Researcher: The target is acyl-[acyl-carrier-protein]--UDP-N-acetylglucosamine O-acyltransferase from Xanthomonas campestris pv. campestris: MRDQAPLIHPTAVIDPAARLASDVRVGAFSLIGADVEIGAGTEVGPHCSIHGPTRIGSNNRFIGHAAIGGEPQDKKYAGERTELVIGNGNVIREFVTINRGTGGGGGITVVGDDNWMLAYTHVAHDCHVGNHCVFSNNTTLAGHVTVGDYVIISGFAGAHQFCRIGAHAFLGMGALTNGDVPPFTMVGSDSLGRPRGINSEGLKRRGFDAERISAIKRAYRTLYVAGLPLAEAKLQLAEQARDSDDVRGLLEFIEAAERPLLR

The starting nanobody, numbered sequentially rather than by an antibody scheme, is: QVQLQESGGGLVQAGGSLRLSCTTSGFAFSPFRISWFRQAPGEEREFVGAIFWTVDYTDYADSVKGRFTISRDNAKNTFYLQMNSLKTEDTAVYYCAREPFGRRKKPKPVWGQGTQVTVSS

In silico complex, binder last:
Amino acid sequence: MRDQAPLIHPTAVIDPAARLASDVRVGAFSLIGADVEIGAGTEVGPHCSIHGPTRIGSNNRFIGHAAIGGEPQDKKYAGERTELVIGNGNVIREFVTINRGTGGGGGITVVGDDNWMLAYTHVAHDCHVGNHCVFSNNTTLAGHVTVGDYVIISGFAGAHQFCRIGAHAFLGMGALTNGDVPPFTMVGSDSLGRPRGINSEGLKRRGFDAERISAIKRAYRTLYVAGLPLAEAKLQLAEQARDSDDVRGLLEFIEAAERPLLR
Amino acid sequence: QVQLQESGGGLVQAGGSLRLSCTTSGFAFSPFRISWFRQAPGEEREFVGAIFWTVDYTDYADSVKGRFTISRDNAKNTFYLQMNSLKTEDTAVYYCAREPFGRRKKPKPVWGQGTQVTVSS
């Protein structure tokens, strides 16, 4: 009897211009606006609002009460057409908000694949979230924040506008970052959000062997512990990068900086 | 630093198919997209299409929609341009470019060296 329930709950309001794959489920009291595309296997729980222009891939789960594709919370936003793109396999918990981009910011907000966003997470306009991230309750990304793959952000942690959080970083509970967080870096559990070493446990879970982790530790020490001016640290990192793709990626991250690294 | 290498170009009959590859270096530590451009002799570079490394969000020039498909294999750091129903007008040097995304200032794209595609009638 439960198996005969309609895929689209009768109380859901779905704009006729929306394009949903034939197996998409939409729960009670959810709103799907025009210019929304939703891929196969995605489930939209009850009390969600999804506004376009928004493209959502396959096998996502919106648990309920999520607000997806809302307007940027930027006073300069003037109604111009901007987009949100969400990849595949994401789990989006209750009261998550993800905004579309702004015209001045590149026009699009991007969320990749296989991310877990727990309750009350906010992803602001023009953010770019990679893959396999975990955002715990009340994670807050300000506008134009970029997040690499395999990033873990603990509860009530966040990033200031235009900051980058490198792949495999770990932000401790309540960490408020105001600078770029290099890949592999562990940020402490306090409001100052200072570097506290590398995310060794996360790297092990991702299959990094001891030799790779050792190289990353040495790079971290060169960058944060040796007391070197940044220019000198970069020269030493360039030497280390010859033998380590991980260190080369770290150096490329540092070279692309528009903001100071987190200190 | 970031380097791109195109491959897969060659000579093909009109109506035929060809797949180009673009391999990029390293991990994707900052967001980017891969764009394909082409340049016929004496002409400006023309946008063909683009894809993000994170999602299968693609964009195509009107002249190639329905005939060309861009895809990615992140495990190999490789992006593909599948070209079907080729026309003689598609003859050009094809370039891939790695364009940063989400930056306050827009740094210059990193360009590959290009690969020749020649479509004979």

Where do they meet?

Modeller: The binder's CDR1 reaches a largely nonpolar target patch around Ala167, Pro183 and Phe184. CDR2 lies on strands bearing Glu83, Ile108 and Val110, while CDR3 meets loop residues Phe162 and Glu258. All three touch the target's His128. Every structure and change in binding described here is predicted, not measured.

Researcher: Binder Pro31 rests against target His128 and Thr146, and binder Thr54 hydrogen-bonds to that histidine. What do P31H and T54R do together?

Modeller: They are predicted to impair binding, so the start remains our reference, the best design so far. No reliable pose emerges, and neither substitution can be singled out.

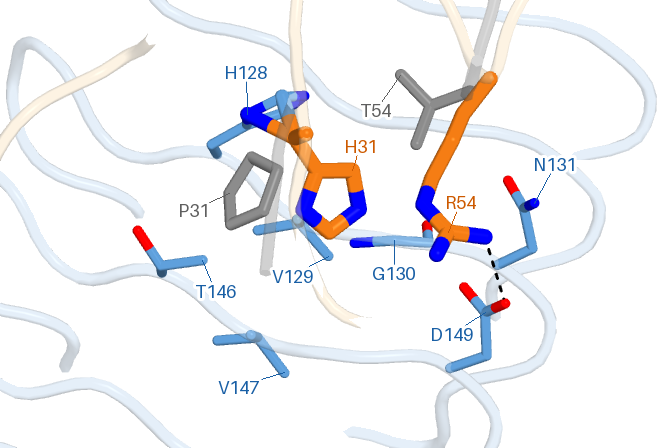
P31H and T54R near target His128 and Thr146, with old side chains gray, new ones orange and target residues blue. The close-ups each come from a single predicted structure, whose polar contacts are dashed; the text follows the consensus of the predictions, so the two can differ.

Researcher: And R103S? Binder Arg103 forms a salt bridge with target Glu258 and bonds to Ala256's backbone, close to Arg164.

Modeller: A predicted gain, making this the reference. Serine hydrogen-bonds to Glu258, and binder Phe52 picks up target His128. Relieving repulsion from Arg164 may outweigh losing the salt bridge.

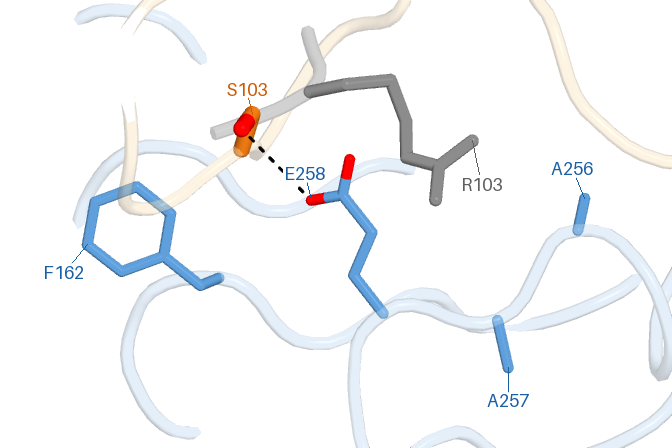
R103S beside target Phe162, Ala256 and Glu258.

Researcher: Binder Ser30 now only grazes target Arg164 and Phe253. What about S30H?

Modeller: The modelled interaction gets weaker. Histidine may be too bulky here, but there is no dependable structure to check.

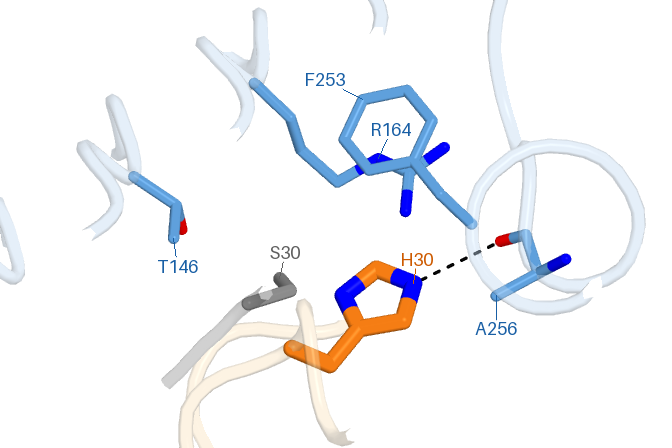
S30H near target Arg164 and Phe253.

Researcher: Y57R replaces a tyrosine that hydrogen-bonds to target Glu83 and lies against Arg55, Val85 and Ile108. What follows?

Modeller: The predicted effect is positive, and this design becomes the reference. Arginine keeps the Val85 contact and forms a salt bridge with Glu83, which probably explains the gain.

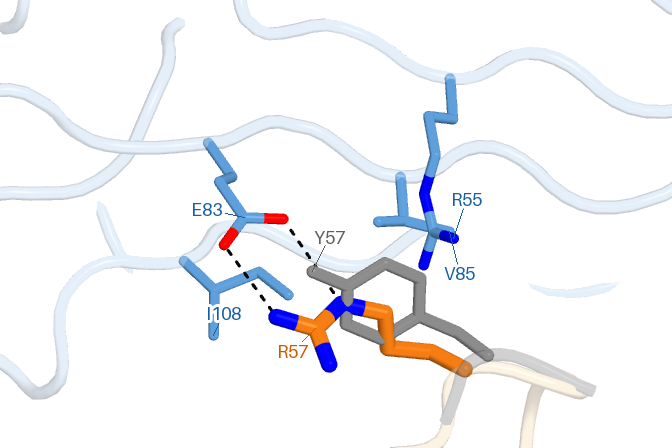
Y57R among target Arg55, Glu83 and Val85.

Researcher: What about T54N? Besides its bond to target His128, the threonine nestles against that residue, Val110 and Gly130.

Modeller: A large predicted loss. Asparagine bonds to the backbone of target Val129 instead, and binder Phe29 loses its backbone bond to target Ala167. Threonine's compact, branched shape seems to combine packing and hydrogen bonding as asparagine cannot.

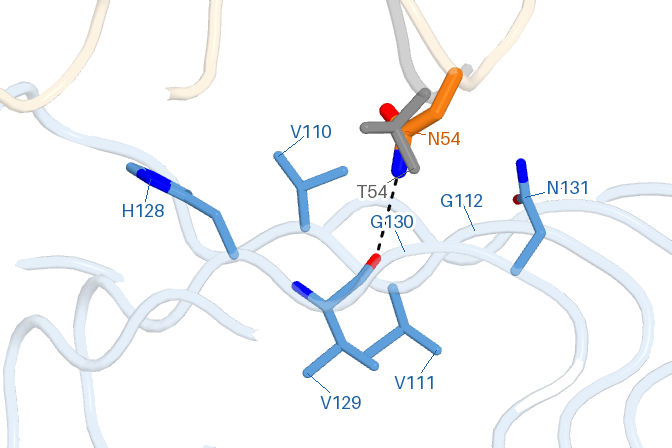
T54N beside target Val110, His128 and Val129.

Researcher: Suppose F29L accompanies R57K. The phenylalanine touches target Ala167, Pro183, Phe184, Asp246 and Gly249; the arginine pairs with Glu83.

Modeller: Predicted binding is essentially unchanged, so the reference stays. Leucine keeps those contacts except Asp246, and lysine keeps the salt bridge. Both preserve the original chemistry, which may be why the pair is tolerated.

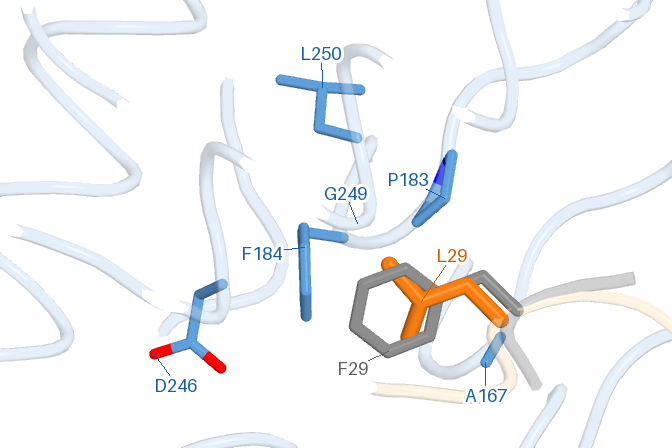
F29L against target Ala167, Pro183 and Phe184.

Researcher: How about F29Y, T54N and R57Y, whose old side chains meet target Phe184, His128 and Glu83, respectively?

Modeller: The modelled interaction gets much weaker, with no trustworthy pose. Asn54 and Tyr57 each fare worse in the binder separately, so this says little about F29Y.

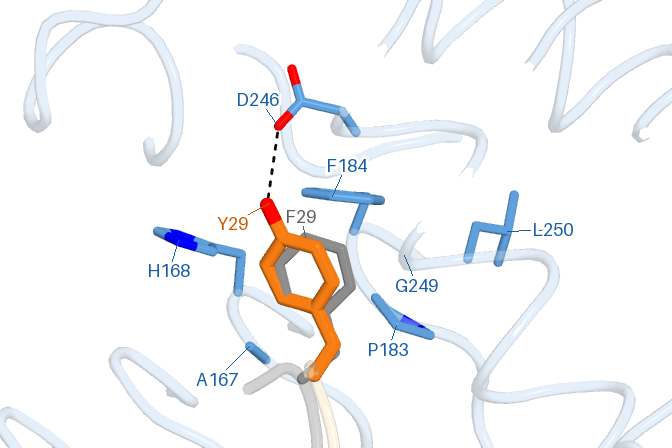
F29Y near target Phe184 and Asp246.

Researcher: In the reference, binder Pro31 touches target His128, Thr146 and Val147. What does P31Q do?

Modeller: It is predicted to impair binding. Glutamine retains only Thr146, and the backbone bond between binder Phe29 and target Ala167 disappears. Proline's rigid ring may help shape CDR1.

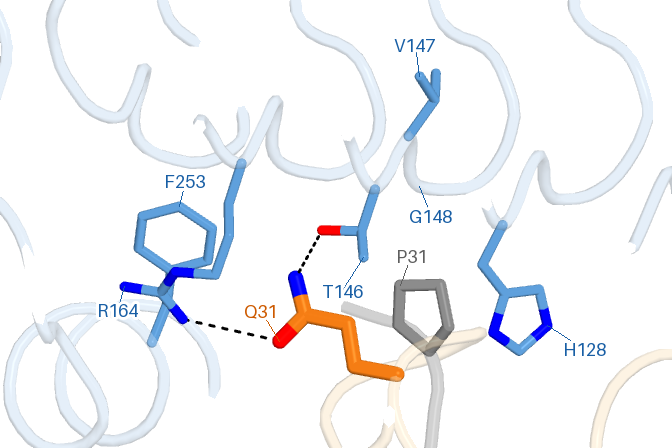
P31Q beside target His128, Thr146 and Val147.

Researcher: And F27K with R104L? The phenylalanine contacts target Asp245 and Asp246. The arginine rests on target Phe162, near Arg259, and its backbone bonds to Glu258.

Modeller: The predicted effect is neutral, and neither is kept. Lysine touches both aspartates but approaches the target's positive Arg212. Leucine preserves the Phe162 contact and backbone bond without repelling Arg259. Opposing effects could be cancelling.

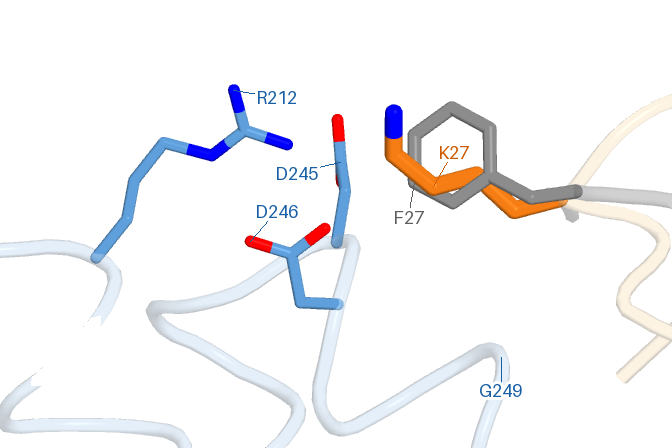
F27K near target Arg212, Asp245 and Asp246.

Researcher: Take A28Y, R57K and R104W together. The alanine just brushes target Ala167, while the arginines meet Glu83 and Phe162.

Modeller: The predicted loss is large. Tyrosine finds no stable partner, and lysine keeps its salt bridge but nears target Arg55. Tryptophan lies against target Phe162, Cys163 and Arg164, without the backbone bond to Glu258. Any of these could contribute.

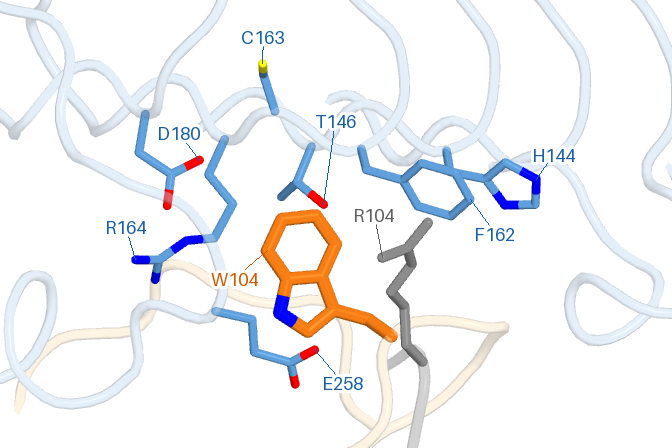
R104W near target Phe162, Arg164 and Glu258, with the old binder overlaid on the new pose.

Researcher: What about P31S alone, replacing the proline against target His128, Thr146 and Val147?

Modeller: The predicted effect is strongly negative. Serine hydrogen-bonds to His128 but loses the other two contacts, and binder Phe29 again loses its backbone bond. In this background, a more flexible loop may sit less well.

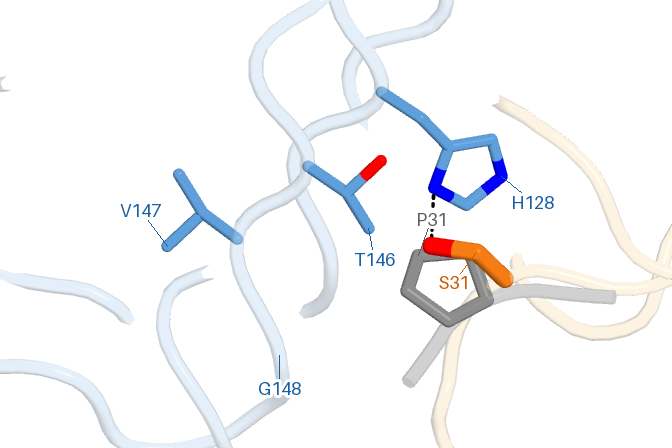
P31S beside target His128, Thr146 and Val147.

Researcher: And T54R alone, where threonine meets target Val110, His128 and Gly130?

Modeller: It is predicted to impair binding severely. No reliable pose results, but alongside T54N it suggests that this spot suits a small side chain.

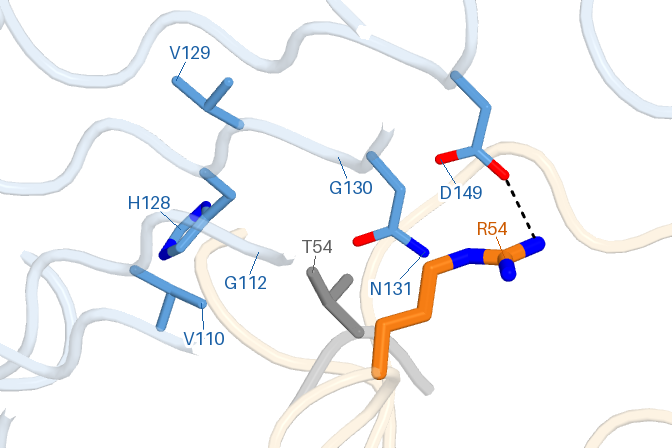
T54R near target Val110, His128 and Gly130.

Researcher: R104Y changes the arginine next to target Phe162, Glu258 and Arg259. How does it fare?

Modeller: A large predicted loss, without a dependable structure to explain it. Since the leucine design holds level and the tryptophan design falls, aromatic bulk may fit poorly, though only tyrosine appears alone.

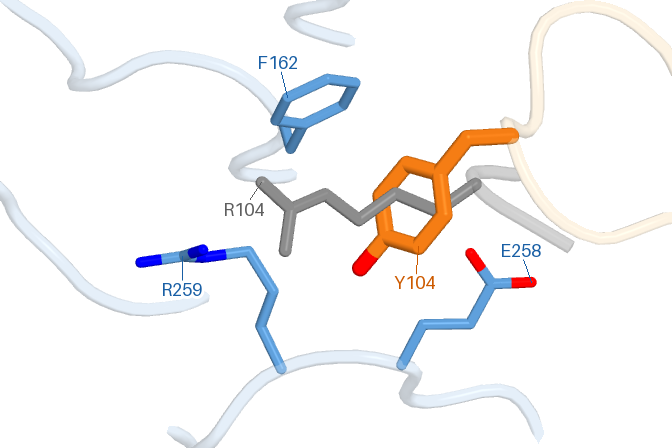
R104Y near target Phe162, Glu258 and Arg259.

Researcher: Consider F29Y, P31S and W53R. The phenylalanine occupies the target's Phe184 patch, the proline meets His128, and the tryptophan leans on Asp149.

Modeller: The modelled interaction gets stronger, and all three enter the reference. Tyrosine hydrogen-bonds to target Asp246, serine bonds to His128, and arginine forms a salt bridge with Asp149. Because P31S alone is unfavorable, one or both partners probably compensate.

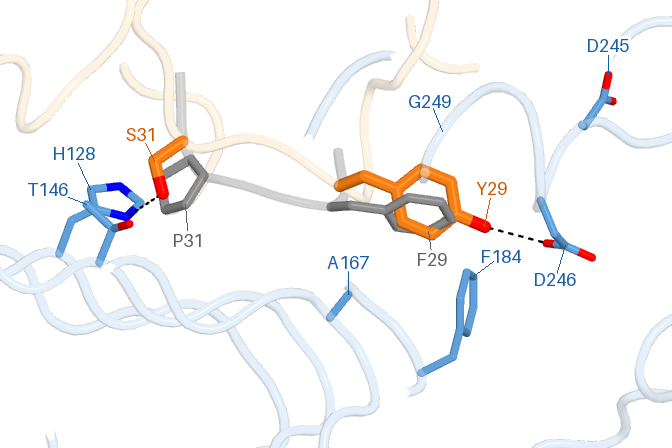
F29Y and P31S near target His128, Phe184 and Asp246.

Researcher: What of S31P with P100Y? The serine bonds to target His128 and touches Thr146; binder Pro100 has no lasting target contact.

Modeller: The pair is predicted to improve binding and is carried forward. The restored proline meets target His128 and Val147, while the new tyrosine only skims Glu252. The pose shifts: binder Phe27 gains target Ala167, His168 and Pro183, as binder Tyr29 leaves target Phe184, Asp246 and Gly249. Restoring proline plausibly helps, but its share is unknown.

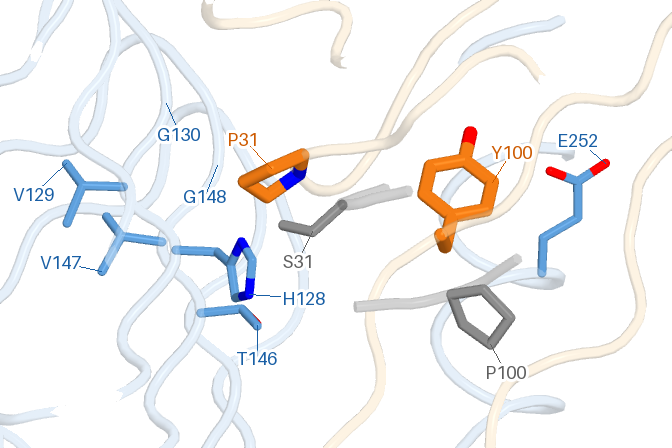
S31P and P100Y near target His128, Val147 and Glu252.

Researcher: Binder Tyr29 now lies against target Glu252 and Phe253, its backbone bonded to Ala167. What does Y29I do?

Modeller: The predicted effect is negative. Isoleucine keeps those contacts and adds target Pro183 and Gly249, while binder Phe27 loses Pro183. The contacts do not clearly explain the loss.

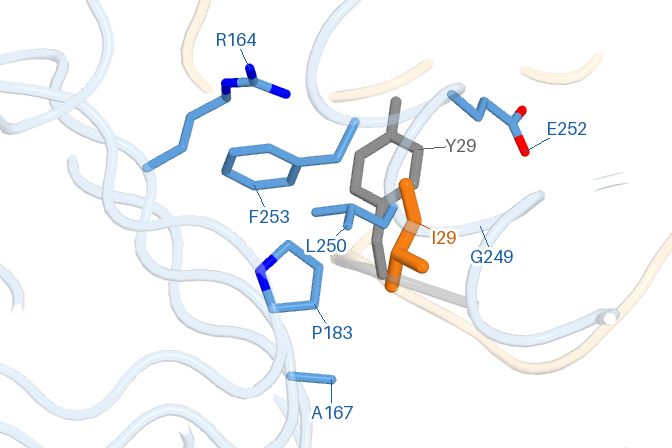
Y29I among target Pro183, Glu252 and Phe253.

Researcher: Which design is best overall?

Modeller: The one carrying F29Y, W53R, Y57R, P100Y and R103S, a large predicted gain over the start with a confidently modelled interface: QVQLQESGGGLVQAGGSLRLSCTTSGFAYSPFRISWFRQAPGEEREFVGAIFRTVDRTDYADSVKGRFTISRDNAKNTFYLQMNSLKTEDTAVYYCAREYFGSRKKPKPVWGQGTQVTVSS

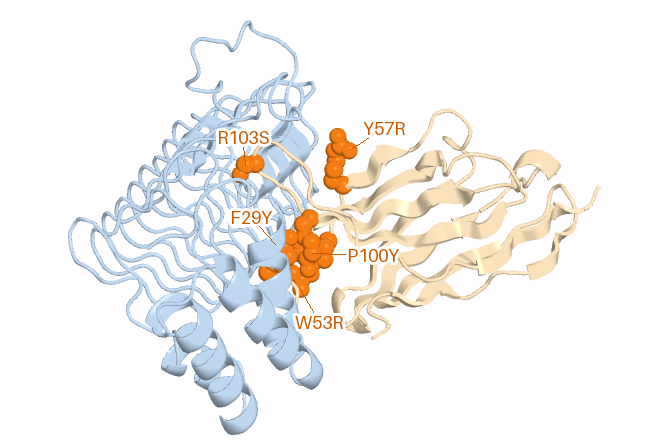
The final complex, target pale blue and binder pale orange, with side chains differing from the start as orange spheres.

Researcher: What does this target want from a binder?

Modeller: The predictions favor compact binder residues around target His128: proline at 31 and threonine at 54. Binder Phe52 and Val55 cover the hydrophobic strands, while aromatics at 27 and 29 span the target's Phe184 patch and neighboring helix.

Charge preferences are local. Binder Arg57 suits target Glu83, and binder Arg53 pairs with target Asp149, although its benefit, like that of P100Y, is never isolated. Near target Arg164, a small neutral residue at binder position 103 is favored over arginine.

The predictions argue against enlarging binder positions 30 and 54, replacing Pro31 alone, or putting an aromatic at 104, where arginine or leucine preserves the backbone bond to target Glu258.